The target is a YciI family protein from Trebonia sp.

Target sequence: MSFLIVNALTPECTDEKRLSVRDEHLAYGKRNRDLVRLSSRTFSPDGETLTGGFFVLRTDDYAQAKKFYENDPYVINNIWSSVTFASVQLPEETAS

Starting nanobody, numbered sequentially along the chain: EVQLVESGGGLVQPGGSLRLSCAASGSTSGLSVGAWYRQAPGKGRELVAGIGSDGITQYADSVKGRFTISRDNAKNTLYLQMNSLRPEDTAVYYCAFKGFLPGSTTFLSYWGQGTLVTVSS

In silico complex, binder last:
Amino acid sequence: MSFLIVNALTPECTDEKRLSVRDEHLAYGKRNRDLVRLSSRTFSPDGETLTGGFFVLRTDDYAQAKKFYENDPYVINNIWSSVTFASVQLPEETAS
Amino acid sequence: EVQLVESGGGLVQPGGSLRLSCAASGSTSGLSVGAWYRQAPGKGRELVAGIGSDGITQYADSVKGRFTISRDNAKNTLYLQMNSLRPEDTAVYYCAFKGFLPGSTTFLSYWGQGTLVTVSS
């Protein structure tokens, strides 16, 4: 089992504020690359408005997933302020 | 409920030092991340320094090498040591603690009322 974390931008967060924190946010992901299976930004259905980002983590430990969320520079700087967690069961790779 | 009380603000000359404290009381078991923000007149609130539950710190570029964030987990207290103060550091400084409500996916931020720091000759 892995954890999916879906993050949403704080209402009224400006692009200027988000971009001022972006380098620290990217560095955070790099420091945790062993934990992060997949990540990307999320957008409105028409693809035009940034809404947040997601992570799929290589852990089934909910406490670890919560700690990962709360230490993100985007969370510390109030760029992201809404989060959803889900456990996901990823397809196993079968050798044949 | 969490209450935050800031102290240590005041008037100081350029080049001086101040140490801000922020004591958290009440239902503190969910608190994990600490941060100091500041807001100068006519400007938006900006992060000054943050410290994660893992102890990793981050700083605004304008304060790196001059300010140090720390925390005492036993006292639920956050500190900001401000050295080599400049007039542009004049602002109201706010402490914040952040964390999940125990047993919940609700993430909360708690803010202090602010403490004024004035750096002037």
């Amino acid at each position: 089992m892995s954890f999916l974390i879906v993050n949403a931008l704080t209402p009224e967060c400006t692009d200027e504020k988000r971009l001022s924190v972006r380098d620290e946010h990217l560095a955070y992901g790099k420091r945790n690359r062993d934990l992060v299976r997949l990540s990307s930004r999320t957008f409105s259905p028409d693809g035009e408005t940034l809404t947040g980002g997601f992570f799929v983590l290589r852990t089934d430990d909910y406490a670890q997933a919560k700690k990962f969320y709360e230490n993100d520079p985007y969370v510390i700087n109030n760029i992201w302020s809404s989060v959803t967690f889900a456990s996901v069961q990823l397809p196993e790779e079968t050798a044949s | 409920e969490v209450q935050l009380v800031e102290s240590g603000g005041g008037l100081v000359q350029p080049g001086g030092s101040l140490r801000l404290s922020c004591a958290a009381s009440g239902s503190t078991s969910g608190l994990s991340v600490g941060a100091w923000y500041r807001q100068a007149p006519g400007k938006g609130r900006e992060l000054v320094a943050g410290i994660g539950s893992d102890g990793i710190t981050q700083y605004a570029d304008s304060v790196k090498g001059r300010f140090t964030i720390s925390r005492d987990n036993a006292k639920n207290t956050l500190y900001l040591q401000m050295n080599s103060l400049r007039p542009e550091d004049t602002a109201v400084y706010y402490c914040a603690f952040k964390g999940f409500l125990p047993g919940s996916t609700t993430f909360l931020s708690y803010w202090g009322q602010g403490t004024l720091v004035t750096v002037s000759s």

All structures and changes in binding described here are computed, and none has been measured.

The first variant swaps S to D at position 53, in the binder's CDR2. Its predicted affinity trails that of the starting design. S53 hydrogen bonds to the target's helical N71, including through the backbone, whereas the D53 variant cannot be placed reliably on the target. A carboxylate may be unwelcome so near the target's acidic E70. S53 stays.

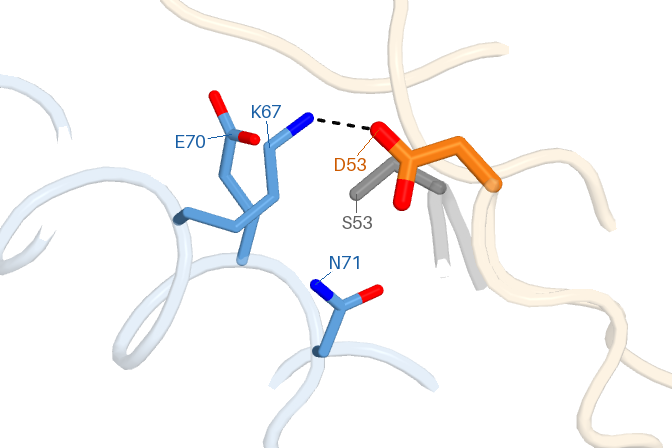
S to D at position 53 beside target K67, E70 and N71, with the old side chain gray, the new one orange and target residues blue. These views use one predicted model apiece and draw its polar contacts as dashes; some don't hold up in repeat predictions, and the text doesn't count them.

If S to T at position 53 and T to Y at position 105 (CDR3) are applied, predicted binding stays about flat. T53 retains a hydroxyl and the bonds to target N71, while Y105 lies against target Y62 but gives up F85. Binder D54 and I56 pick up N71, and binder S32 and F107 each lose an interaction with E70. Gains and losses may cancel, and neither swap is kept.

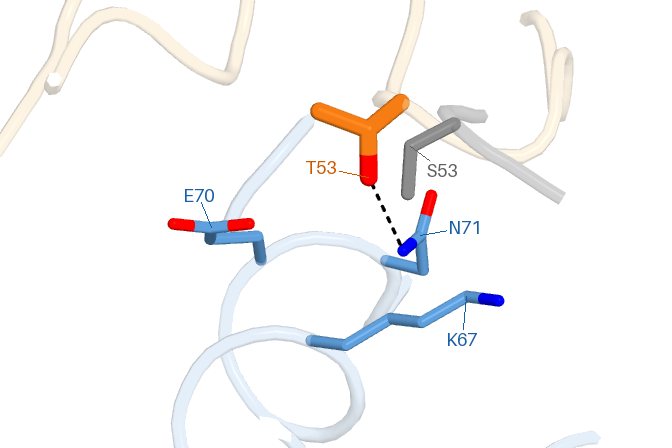
S to T at position 53, with target K67, E70 and N71.

With V to I at position 33 (CDR1) and S to Y at position 53, modelled engagement of the target wanes. V33 had rested against target E70 and I76, and S53 had bonded to N71, but the variant has no dependable bound structure. A bulky ring could crowd the spot that serine fits, though the two swaps cannot be separated here. Both are dropped.

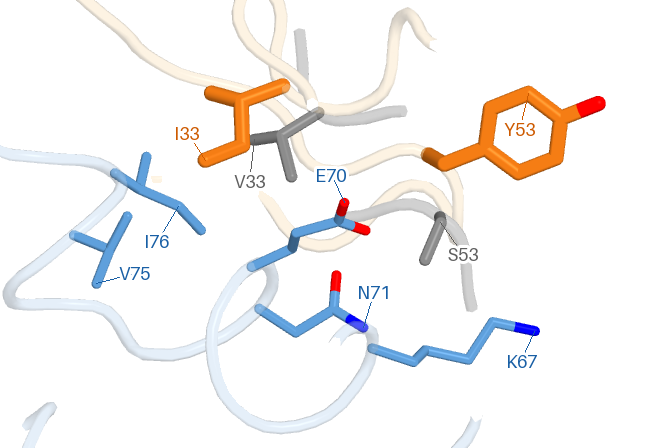
V to I at position 33 and S to Y at position 53, with target K67, E70, N71, V75 and I76.

The predicted affinity conferred by V to I at position 33 with Q to Y at position 58 (CDR2) roughly equals that of the starting design. I33 adds target V75 to E70 and I76, and Y58 spreads from target P73 onto E24, I76 and N77. The wider contact brings no clear benefit, so the starting design stands.

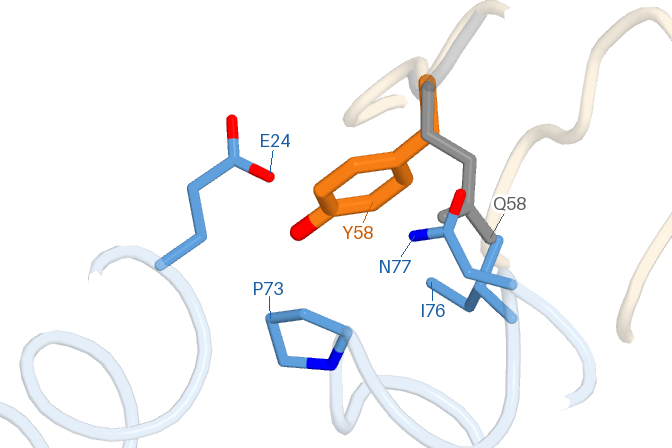
Q to Y at position 58 near target E24, P73, I76 and N77, with the old binder laid onto the new pose.

Apply S to N at position 32 (CDR1) and T to S at position 105, and binding is predicted to go up. Both positions actually touch less: N32 only grazes target E70, to which S32 was hydrogen bonded, and S105 keeps F85 but leaves Y62. Binder Q58 also leaves P73. However, binder S53 now bonds to and leans on E70, and S104 gains a backbone hydrogen bond to target K66. The gain may come from the loops settling differently, with neither swap individually creditable. This becomes the best design so far.

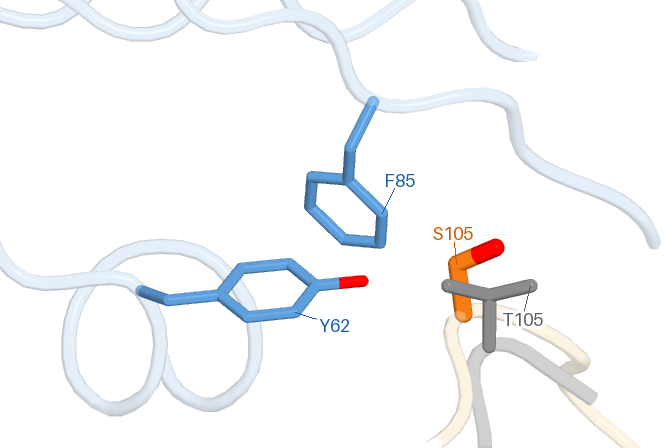
T to S at position 105, with target Y62 and F85.

With S to A at position 53 and F to Y at position 100 (CDR3), computed engagement falls sharply, and no trustworthy complex emerges. Alanine lacks the hydroxyl of S53, which was bonding to target E70 and N71. F100 was nestled among target K66 and Y69 on a helix and V83 and F85 on a strand, a largely greasy site where an added hydroxyl may be costly to bury. Either swap could be responsible, and both are discarded.

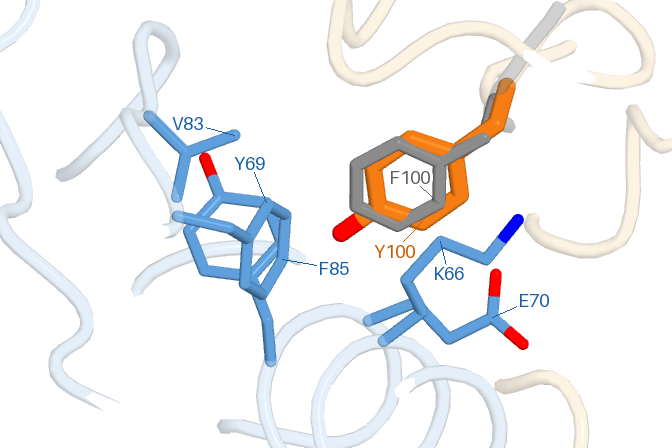
F to Y at position 100, with target K66, Y69, E70, V83 and F85.

S to G at position 104, in CDR3, gives a predicted affinity about level with the best design so far. The hydrogen bond to target K66 comes from the binder's backbone, and glycine makes it too. The serine side chain seems to add little, but removing it gains nothing, so it stays.

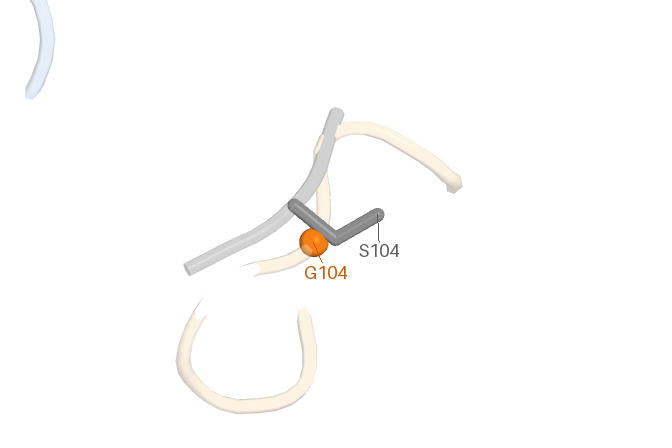
S to G at position 104, with no target residue close enough to be drawn.

If K to Y at position 98 and G to K at position 99 go into CDR3, binding is expected to drop steeply. K98 had hydrogen bonded to N78 in a target loop, and G99 had just brushed E70. The variant finds no convincing placement. Losing the lysine's bond could explain this, as could forcing a side chain in where glycine had none. Neither is kept.

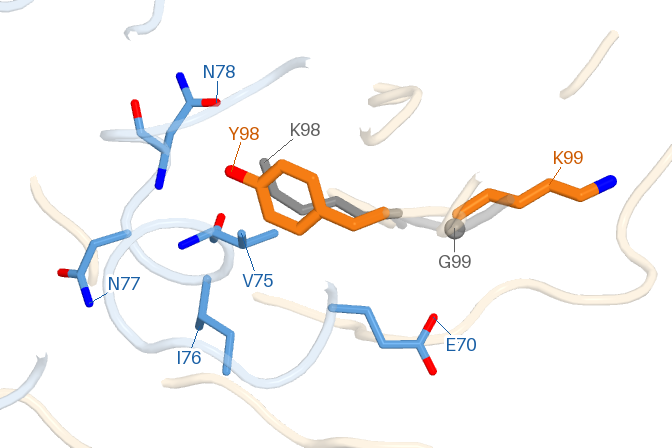
K to Y at position 98 and G to K at position 99, laid onto the earlier design's pose, with target E70, V75, I76, N77 and N78.

For F to L at position 100 with S to D at position 105, modelled engagement weakens greatly, and the binding geometry is uncertain. Both original residues touched target F85, and F100 also covered K66, Y69 and V83. Trading a ring for a smaller side chain while putting a charge beside this hydrophobic patch plausibly disrupts it. The pair is dropped.

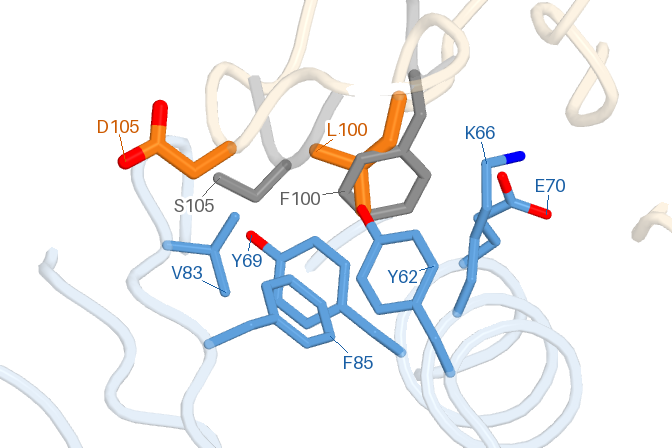
F to L at position 100 and S to D at position 105, with target Y62, K66, Y69, E70, V83 and F85.

The affinity predicted for G to Y at position 52 with Q to M at position 58, both in CDR2, exceeds that of the best design so far. Y52 lies against target N71, which glycine hardly reached. Q58 had by now been touching I76 and bonding to N77, and M58 keeps only the I76 contact. Binder V33 and A35 also close onto I76, while S53 loses E70 and its backbone bond to N71. A more hydrophobic enclosure of I76 may outweigh the lost polar contacts. Both swaps are carried forward.

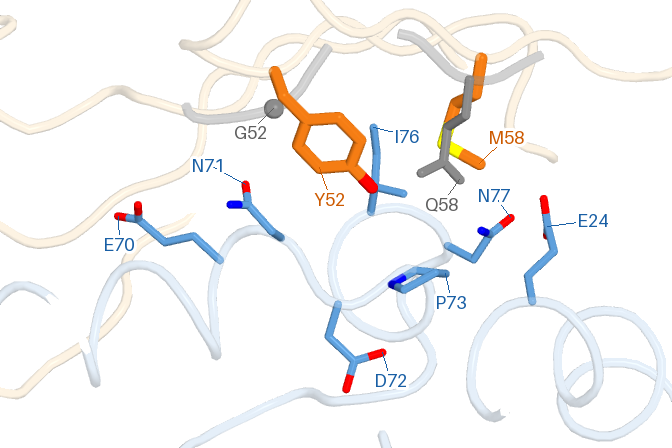
Q to M at position 58 and G to Y at position 52, with target residues including E70, N71, I76 and N77.

Put in G to V at position 50 (CDR2) and S to K at position 104, and predicted binding goes down a long way. K104 preserves the backbone bond to target K66, though it brings like charges together. V50 presses on target I76, which glycine only skimmed, and binder K98 reaches I76 too. But binder V33 and A35 lose I76, and Y37 loses N78. Valine may be filling space that I76 needs, although the lysine cannot be cleared. Both are discarded.

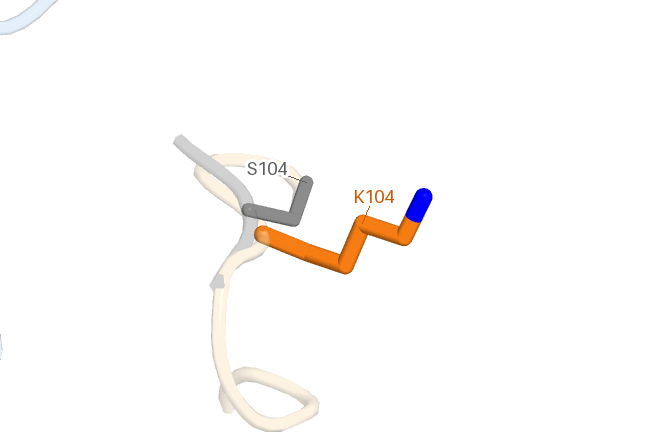
S to K at position 104, with no target residue near enough to appear.

With V to I at position 33 on its own, computed engagement intensifies. V33 touched target E70 and I76, whereas I33 touches just I76, and binder Y52 comes away from N71. These contacts don't explain the gain, though the extra carbon may improve the fit against I76. The earlier variants containing I33 had other swaps and a different background, which could have masked a benefit. This is now the best design so far.

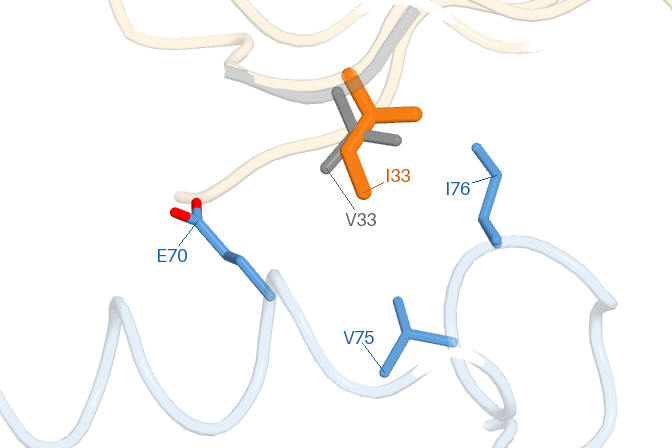
V to I at position 33, with target E70, V75 and I76.

G to L at position 99 with L to F at position 101, both in CDR3, leaves predicted affinity far behind the best design so far, with no reliable docked structure. G99 had only grazed target E70, and L101 had no consistent contact. As with the earlier lysine at 99, the loop may need glycine's small size or flexibility, but neither variant tests that alone. The swaps are dropped.

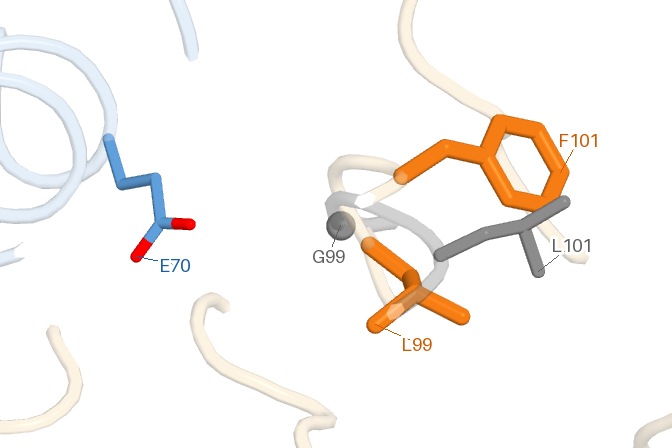
L to F at position 101 and G to L at position 99, with target E70.

If I to L at position 33 and G to S at position 103 (CDR3) are applied, binding is predicted to fall heavily. L33 still meets target I76, and S103 loses glycine's faint touch on K66. Binder Y52 gains packing and a hydrogen bond with N71, but binder A35, L47 and W111 lose target I76, N77 and N78 respectively. Altered branching at 33 or a stiffer CDR3 might tip the binder off that stretch. Neither swap is kept.

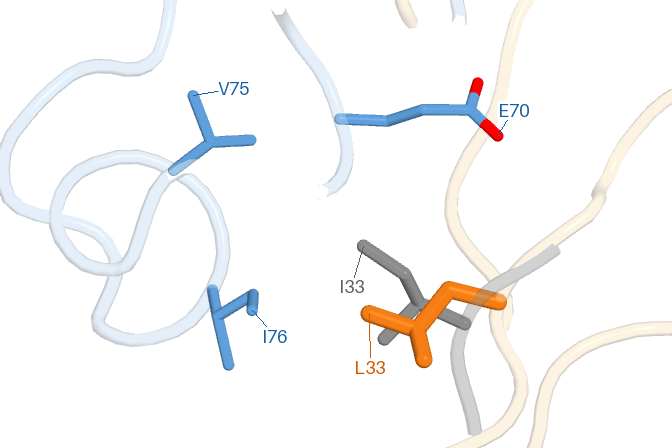
I to L at position 33, with target E70, V75 and I76.

With K to Y at position 98 and S to T at position 105, modelled engagement wanes severely, and the complex cannot be placed with confidence. K98 had bonded to target N78, while S105 only brushed Y62, V83 and F85. The starting design accommodated threonine at 105, and both Y98 variants fare badly, so suspicion falls on losing the lysine, without proof. Both swaps are set aside.

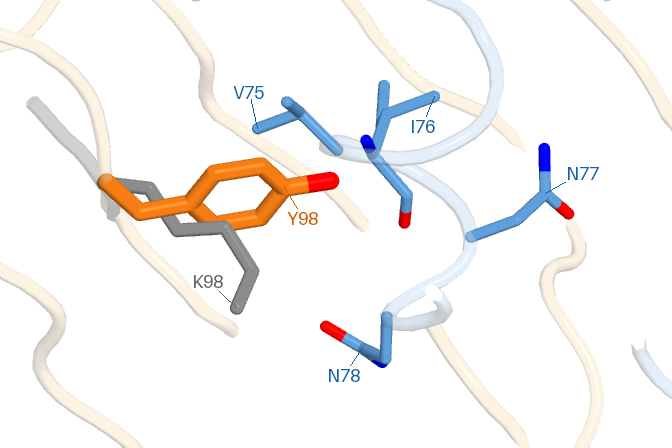
K to Y at position 98, laid onto the earlier design's pose, with target V75, I76, N77 and N78.

The predicted affinity from G to H at position 50 with F to L at position 107 (CDR3) falls far short of the best design so far, again without a credible bound structure. F107 had covered target Y69 and V75, which leucine may do less well. Histidine, like valine before it, adds bulk where G50 left room beside target I76. The blame cannot be divided, and both are dropped.

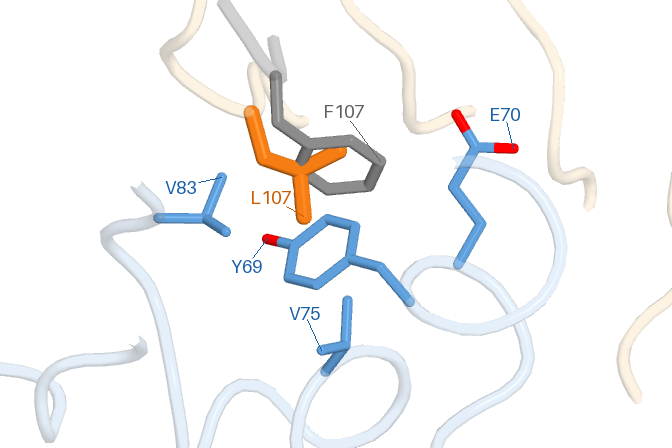
F to L at position 107, with target Y69, E70, V75 and V83.

Apply F to L at position 100 alone, and expected binding goes down sharply. F100 lay against target K66, Y69, E70, V83 and F85, but L100 packs against only K66 and F85. It adds backbone hydrogen bonds to K66 and E70, while binder S104 loses its own to K66. Binder N32 and Y52 gain contact with N71, and D54 forms a salt bridge with target K67, yet none of this compensates. This single swap suggests that the ring's broad hydrophobic coverage matters more than the new polar bonds. F100 stays.

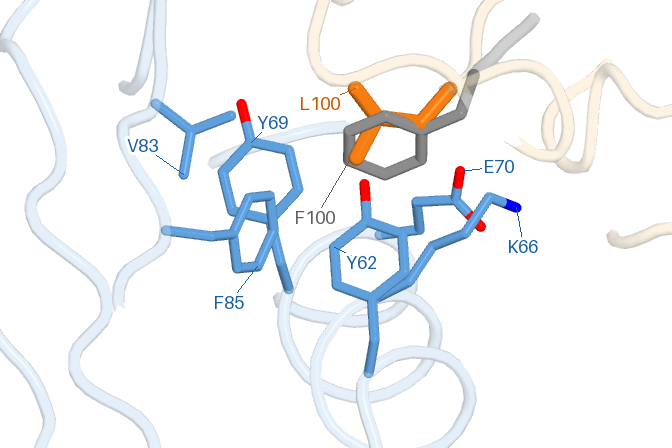
F to L at position 100, with target Y62, K66, Y69, E70, V83 and F85.

The best design overall carries S to N at position 32, V to I at position 33, G to Y at position 52, Q to M at position 58 and T to S at position 105. It is predicted to bind far better than the starting nanobody, with a confidently modelled interface.

Final sequence: EVQLVESGGGLVQPGGSLRLSCAASGSTSGLNIGAWYRQAPGKGRELVAGIYSDGITMYADSVKGRFTISRDNAKNTLYLQMNSLRPEDTAVYYCAFKGFLPGSSTFLSYWGQGTLVTVSS

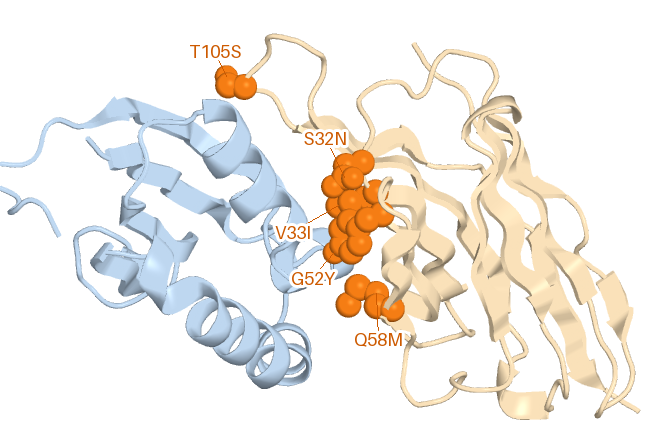
The whole final complex, with the target pale blue, the binder pale orange and side chains that differ from the start as orange spheres.

For this target, the predictions favor covering two hydrophobic areas. The site around target K66, Y69, V83 and F85 takes phenylalanine at binder position 100, with F107 alongside on Y69 and V75. Target I76 is best surrounded by nonpolar side chains, here the binder's I33, A35, L47 and M58, with glycine at 50 apparently leaving it room. Hydrogen bonds border these areas: binder N32 to E70, Y37 to the backbone of I76, K98 to N78, and the backbones of R45 and S104 to K17 and K66. Binder Y37 and W111 also rest on N78.

The predictions also favor a small hydroxyl side chain at binder position 53, and argue against aspartate there or leucine at 100. On the weaker evidence of paired swaps, they discourage replacing G50, G99, K98 or F107. Extra contacts are a poor guide, especially when they come at the expense of the packing around target Y69 or I76 through N78.